The target was a tyrosine-protein phosphatase from Lactobacillales.

Target sequence: MIDLHCHILPNIDDGPDSVAAAVAMAKKAVNQGIQHVLCTPHYNDKYHNKKNEIISAVDELQFILDDKKIPLKLYEGQEVRIFRELEEAIARDEILFADVTDRYLLVEFPSDEIPIYAERLMYDLRVKEIVPIIVHPERNRGFQKDTEAIYSFLSMGCLAQLTAPSLIGRFGKEVQKLSHHFVANHIVQMIASDAHGINKRNFYLKEAYQYVARHFGHDLVHDMKEVSRSIINGDEVSFTPYK

Starting nanobody, numbered sequentially along the chain: QVQLVESGGGLVQAGGSLRLSCAASGRTVSRLTVGWYRQAPGKQRELVAAISRSGRTKYGDFVKGRFTISRGNAKNTVYLQMNSLSVEDTAVYYCAASRGVISPSGAVIFDDLVYWGQGTQVTVSS

This is the structural model for those sequences.
Amino acid sequence: MIDLHCHILPNIDDGPDSVAAAVAMAKKAVNQGIQHVLCTPHYNDKYHNKKNEIISAVDELQFILDDKKIPLKLYEGQEVRIFRELEEAIARDEILFADVTDRYLLVEFPSDEIPIYAERLMYDLRVKEIVPIIVHPERNRGFQKDTEAIYSFLSMGCLAQLTAPSLIGRFGKEVQKLSHHFVANHIVQMIASDAHGINKRNFYLKEAYQYVARHFGHDLVHDMKEVSRSIINGDEVSFTPYK
Amino acid sequence: QVQLVESGGGLVQAGGSLRLSCAASGRTVSRLTVGWYRQAPGKQRELVAAISRSGRTKYGDFVKGRFTISRGNAKNTVYLQMNSLSVEDTAVYYCAASRGVISPSGAVIFDDLVYWGQGTQVTVSS
């Protein structure tokens, strides 16, 4: 199992505040059946970690996990808060993609809106053959108020990622209902944990896949897992089109 | 698809020098641990040198200080400077890259996905 969205790197964002806490998260990930983690620290106004700092942090944590015989493979990435100058930041090599070929990029919208520049920016990225992955759209108030707004991004070739606790009701019934709708209509192609610790913001990825299997069948679970594998390898995604 | 391209091979007299280069399009190589491997006819492929994304290095025992691996200033190209070449250095030299690490103890740990170049011939004449 692959987790494409995890705040596991210590002392880099709002994730763990110690190496010991990061190791505890790694053990929890293994207990969830996770074998591969994309480490996605925030890139926003508060946390502005440079690409090389993230790569170094991943390599250091990987060494610690290997020394402790924890069977978890780490990958470097970012959760990038959308901003007007994102294209320029990419051109300056400041942004980490999910894959080494710089094809897939995790993009977070502000929690309370869909920025008016977002469609043009996503289109411009698609022209450069970058595939934005809109993360946790079910937790964005703009998409909550207008569930159809996501289709403009999907129609230009963006993907969307659901947060595992949303689907199992950890963020309330309304977020869960929207999450179920997004899965049922193939609006989201993958699920990830967005874990920040083992207490409040835990993984729940295993439970989310169990929910998908129970409500939508094992074939969809298999398809979502294959999408996650394709993304981390930089391969073209093959999936059922959205409705 | 990551495509690695080697350059800088060729014919050189014993005692001479060559500089090999390994690149991919864009900045892809800057994300990877890069290794140079060589294979002479009838022999197994062996590690010559590796450099991690953080700049840690590892050399094969036969190198004995003659070769140096480095990254270019933009970190999108990896070089192998080969000095004091001998006929025993004649081989095809391959660039390989992976999401991996070189530990502080010098262990090279590649992941499952390794990208290989097509190879460049180095021939050392006596």

All structures and binding outcomes here were estimated by computation, and none was measured.

Trial 1 made the change L113D in the binder's CDR3. Against the template (the best design so far, here the starting nanobody), it likely tied on binding. L113 had only grazed target N233, and the aspartate did the same. Elsewhere, binder T28 lost its packing on target V100, and binder V101 on target D59, at no evident cost. The change was not kept.

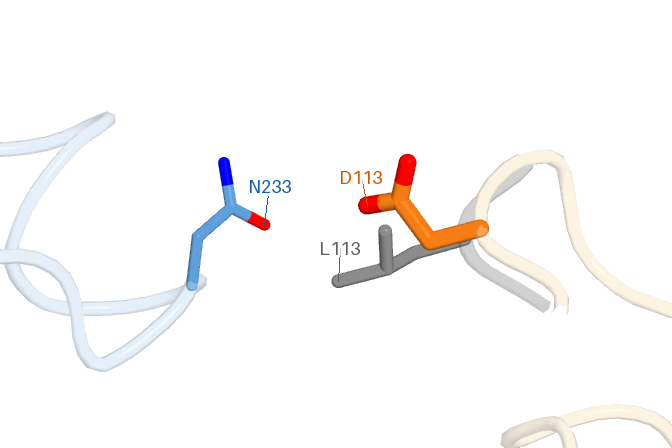
L113D near target N233, with the old side chain in gray, the new one in orange and the target residue in blue. Dashes in these pictures mark polar contacts in a single prediction; the discussion ignores those that don't recur across predictions.

Trial 2 tried L113V, and the thing to know is that it was predicted to leave the interaction about the same. The shorter valine gave up even the faint contact with target N233. Since leucine, aspartate and valine fared alike, this position seemed to contribute little in the starting design. The template kept L113.

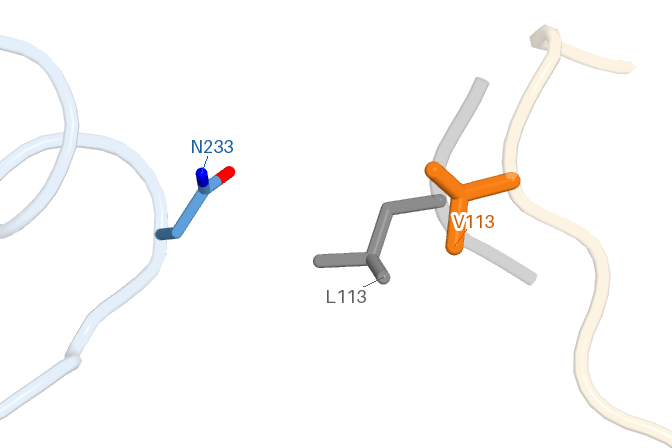
L113V near target N233.

In trial 3, variant V101Y behaved in the model as a greatly improved binder. In CDR3, V101 had packed against target D59 alone. The tyrosine kept that contact, extended over target Q62 and F63, and formed a hydrogen bond to D66 on the same helix. Its long aromatic side chain and polar tip probably suited a surface that valine was too short to cover. Binder R27 stopped packing on target D93, but the balance was favorable, and V101Y entered the template.

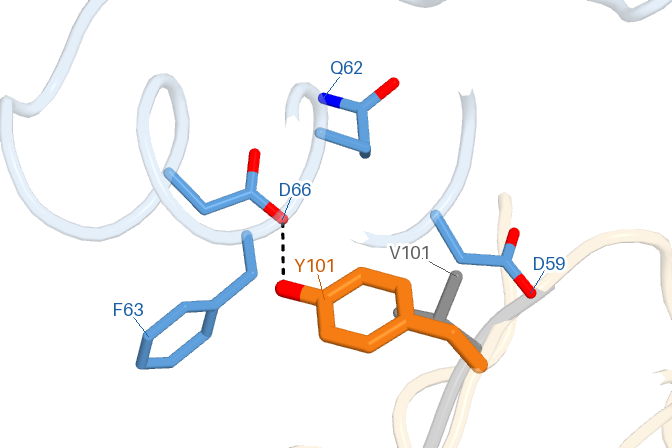
V101Y with target D59, Q62, F63 and D66.

Trial 4 moved to CDR1 with R31S. Under this variant, interaction with the target was predicted to be strongly disfavored. R31 had formed salt bridges with target E76 and D102, hydrogen-bonded to the target backbone at E76, F97 and D99, and rested against target E76, L96 and V100. With serine, the binder could no longer be placed reliably on the target. This suggested that R31 was an anchor, offering an acidic site both positive charge and a reach that serine lacked. R31 stayed.

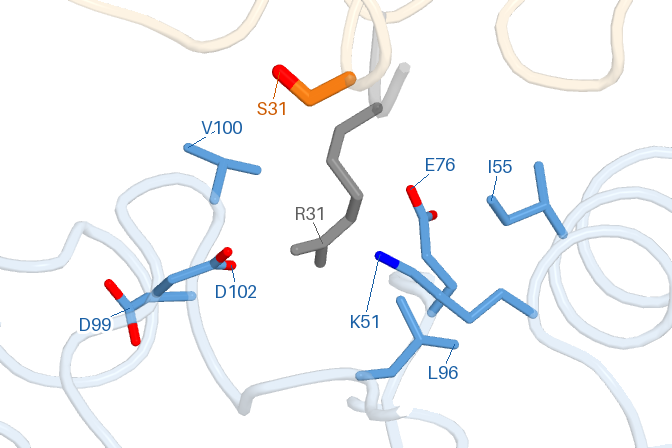
R31S with target E76, L96, D99, V100 and D102.

Trial 5 was R53P in CDR2, which according to the structural model greatly increased binding. R53 had packed on target I55 and formed salt bridges with target D59 and E76, whereas proline only brushed I55 and D59. The gains appeared in its neighbors: binder S54 now packed against and hydrogen-bonded to target D59, and binder R56 formed a salt bridge with it. Proline restricts the backbone and may have held the loop in a better shape for these contacts. Although binder Y101 lost its packing on target D59 and F63, and binder S103 on F63, R53P was carried forward.

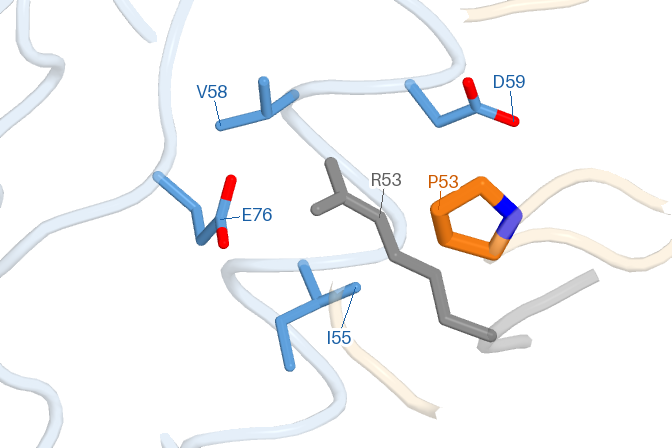
R53P with target I55, V58, D59 and E76.

Trial 6 combined S52Y and R56L in CDR2 with S103H in CDR3. Against the template, the set likely lost on binding by a wide margin. S52 had hydrogen-bonded to target D59, and R56 had formed salt bridges with target D59 and E60. Their replacements offered only packing on target D59 and F63, while H103 found no lasting contact. The binder shifted, gaining hydrogen bonds through its T28 and S98, but its R31 lost part of its network and came close to the like charge of target K51. Trading polar partners for greasy bulk beside an acidic patch was a plausible cause, though no single change could be blamed. None was kept.

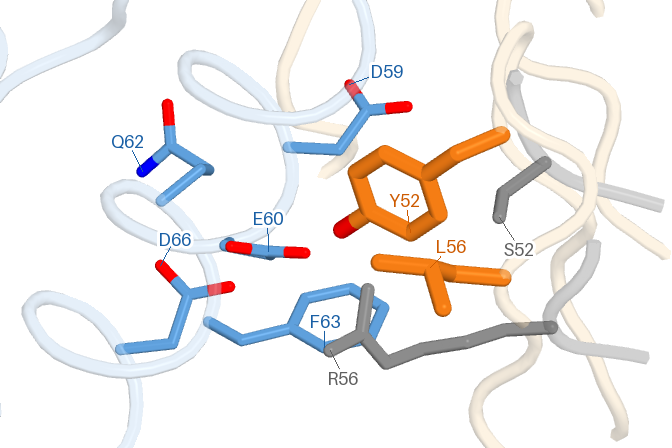
R56L and S52Y with target D59, E60, Q62, F63 and D66.

Trial 7 tested S54G in CDR2, and the main point is that it was predicted to weaken the interaction sharply. S54 had packed on target D59 and hydrogen-bonded to it through both side chain and backbone. Glycine hardly reached D59. The loss of even the backbone bond suggested that the loop had loosened, as can happen with glycine. The template was unchanged.

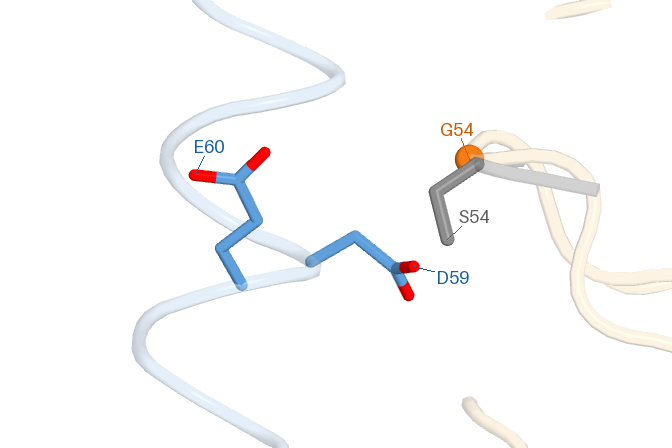
S54G with target D59 and E60.

In trial 8, the variant carrying R31Q, P53T and Y101S, one change in each CDR, behaved computationally as a severely compromised binder. No dependable bound arrangement emerged, so the new contacts could not be read. The changes removed the charge that R31 presented to target E76 and D102, the rigidity of P53, and the Y101 ring that lay against target Q62, D66 and K73. Trial 4 suggested that losing R31 might have been enough, but the effects were not separated here. All were discarded.

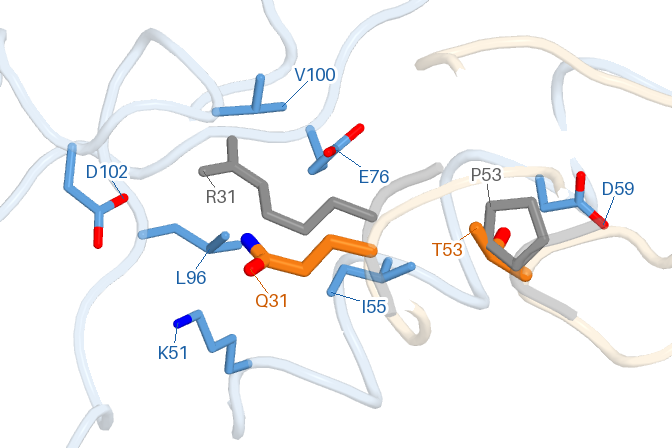
R31Q and P53T with target I55, D59, E76, L96, V100 and D102.

Trial 9 introduced P104S in CDR3. Under this variant, the interaction was expected to be essentially unaffected. Proline had lain against target F63, D66 and D67. Serine kept the packing on F63 and D67 and made side-chain and backbone hydrogen bonds to D66, while binder R27 gained one to the backbone of target A91. The added bonds brought no clear advantage, perhaps because they only replaced bonds to water. The template kept P104.

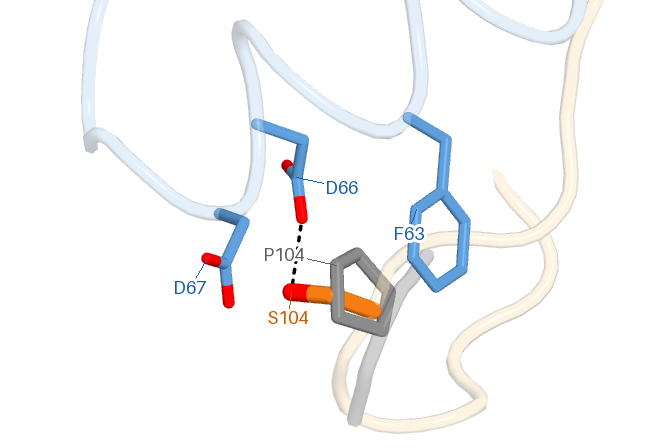
P104S with target F63, D66 and D67.

Trial 10 was G100N in CDR3, and by the structural model it greatly decreased binding. G100 had only skimmed target K73, and asparagine added no more than a faint touch on target Y75. The binder shifted, however. Its R99 lost a backbone hydrogen bond to target K73, its Y101 the bond to target D66, and its P104 the packing on target F63, with only binder R27 gaining a contact, on target D102. Glycine's small size or backbone freedom probably allowed the surrounding residues to seat properly. G100 stayed.

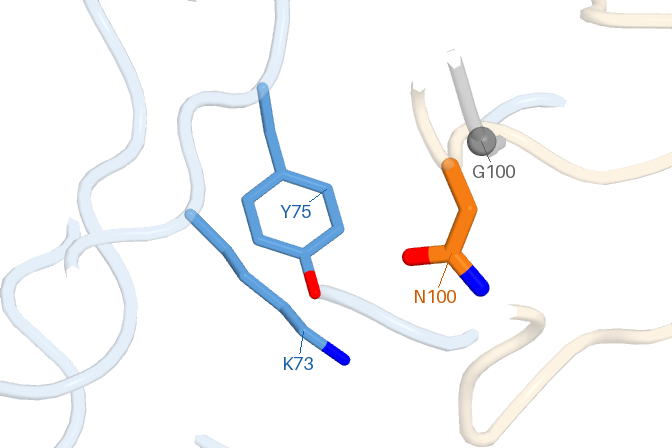
G100N with target K73 and Y75.

Trial 11 joined S54A in CDR2 with P104S and D112E in CDR3. Against the template, this combination likely won on binding. A54 still packed on target D59 but made no hydrogen bonds to it, S104 packed only on target F63, and position 112 had no stable target contact before or after. Binder R56 gained packing on D59. These contacts did not readily explain the improvement, and no single change could take the credit. The tolerance of alanine did suggest that S54G had suffered more from lost packing or added flexibility than from the missing hydroxyl. All three changes entered the template.

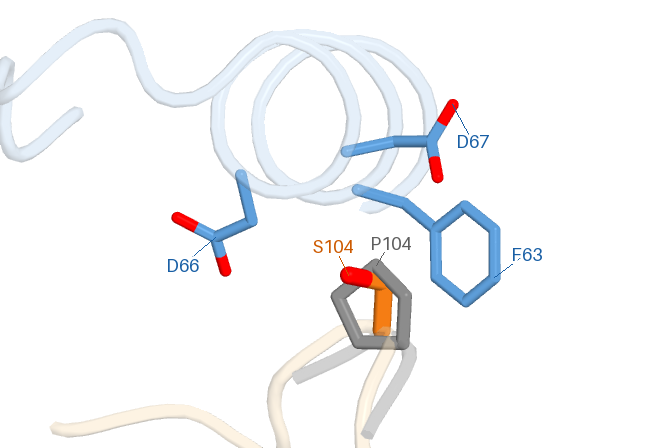
P104S with target F63, D66 and D67.

Trial 12 tried Y101W, and the thing to note is that it weakened the predicted interaction. Like tyrosine, tryptophan packed on target Q62, D66 and K73 and hydrogen-bonded to D66, so the contacts gave no reason for the decline. The larger ring system may have fitted less comfortably against the helix. Y101 was retained.

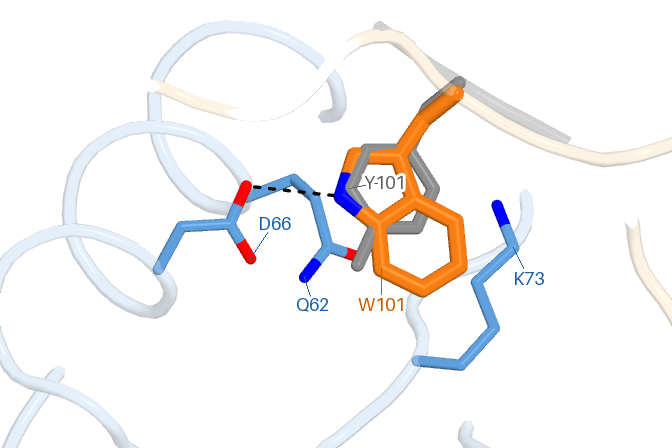
Y101W with target Q62, D66 and K73.

In trial 13, the CDR3 variant R99H was modelled as a much poorer binder. R99 had formed a salt bridge with target E76, hydrogen-bonded to the target backbone at E76, A98 and I232, and packed on target Y75 and V100. Histidine kept the Y75 packing and a backbone bond to target K73, and made a hydrogen bond to E76. Being shorter and mostly neutral, it apparently could not replace the salt bridge or reach the more distant backbone groups. New contacts from binder T28, R31 and S52 did not compensate, and R99 stayed.

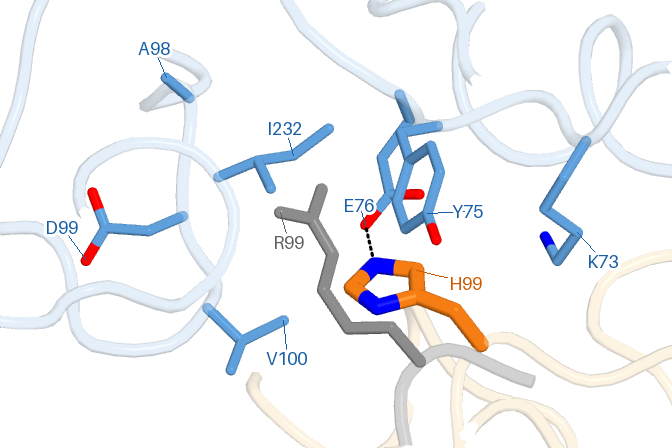
R99H with target K73, Y75, E76, A98, V100 and I232.

Trial 14 made the change S104D, under which the computed interaction was strongly disfavored. Aspartate packed on target F63 as serine had, but placed a negative charge close to target D67. Repulsion was the likely cause, consistent with the uncharged proline and serine both being tolerated here. Binder T28 gained packing on target V100, which was not enough, and the template kept S104.

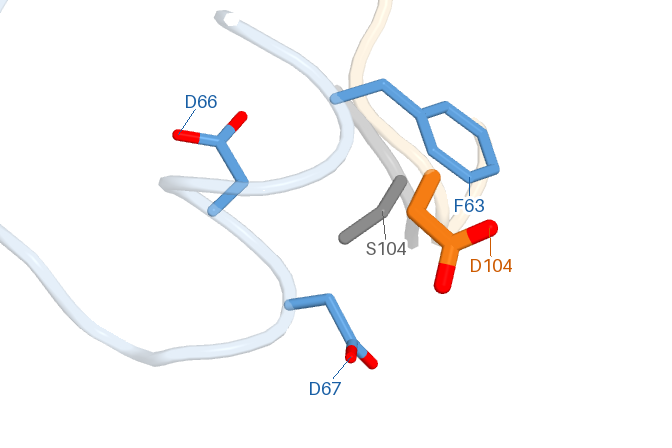
S104D with target F63, D66 and D67.

Trial 15 was Y115A, at the end of CDR3. According to the structural model, it decreased binding. Y115 had made only glancing contact with target N233, and alanine made none that persisted. Further losses lay elsewhere: the packing of binder R56 on target D59, the backbone bond from binder R99 to target K73, and the hydrogen bond from binder D111 to target Y75. The tyrosine may therefore have served mainly to support the loop's shape. It was left in place.

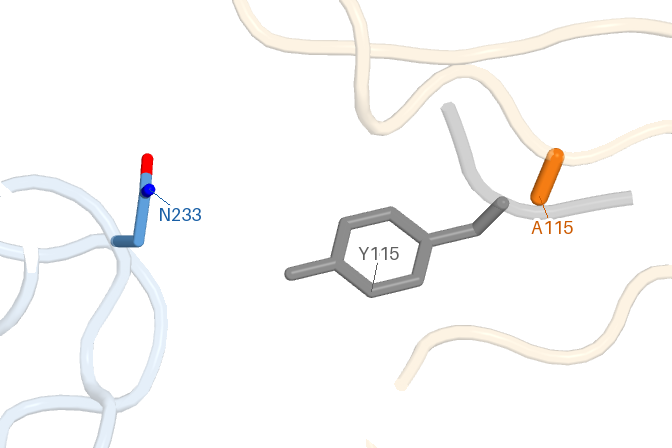
Y115A near target N233.

Trial 16 combined L32N in CDR1 with S98D and L113Y in CDR3. Against the template, the set likely lost heavily on binding. L32 had packed on target V100, which asparagine scarcely reached. Y113 kept the packing that L113 by now made on target N233 and added a hydrogen bond to target D235. Position 98 had no stable target contact in either form. The lost hydrophobic contact could have been responsible, as could a new negative charge beside binder R99, but the trial did not isolate either. The set was dropped.

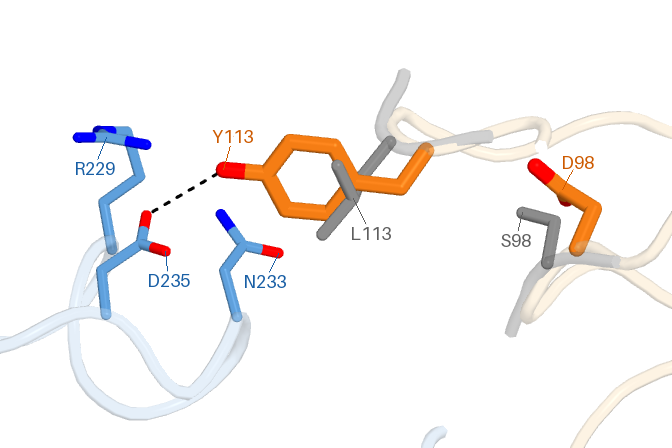
L113Y and S98D with target R229, N233 and D235.

The best design overall was the template from trial 11, carrying R53P, S54A, V101Y, P104S and D112E. It was predicted to bind far better than the starting nanobody, and its interface was modelled with confidence.

Final sequence: QVQLVESGGGLVQAGGSLRLSCAASGRTVSRLTVGWYRQAPGKQRELVAAISPAGRTKYGDFVKGRFTISRGNAKNTVYLQMNSLSVEDTAVYYCAASRGYISSSGAVIFDELVYWGQGTQVTVSS

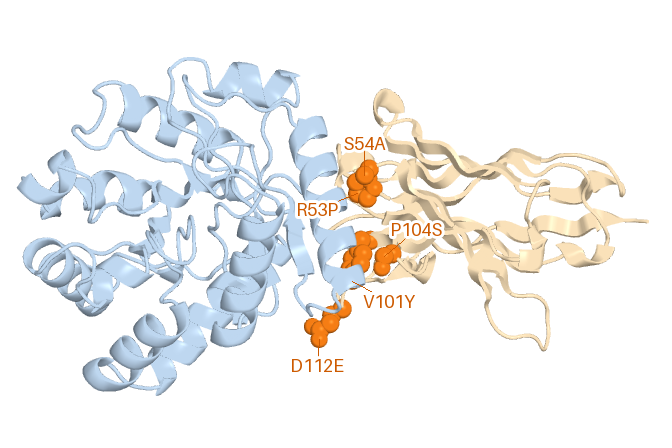
The whole final complex, with the target in pale blue, the binder in pale orange and the side chains that differ from the start as orange spheres.

Taken together, the predictions favored a binder anchored by arginines at 31 and 99, each pairing with target E76 and bonding to nearby target backbone. Along the target helix from D59 to D67, they favored tyrosine at binder position 101 over both valine and tryptophan, and an uncharged residue at binder position 104. In CDR2 they favored proline at 53 and a small side chain, alanine or serine, at 54, with binder R56 supplying a positive partner for target D59. Binder L32 on target V100, binder D111 on target Y75 and binder R27 on target D93 added to the interface, although these binder residues, like R56, were never changed alone.

The predictions also favored keeping binder G100 and Y115, which hardly met the target but appeared to position residues that did. They argued against shortening either anchoring arginine, putting glycine at binder position 54, or bringing a negative charge close to target D67.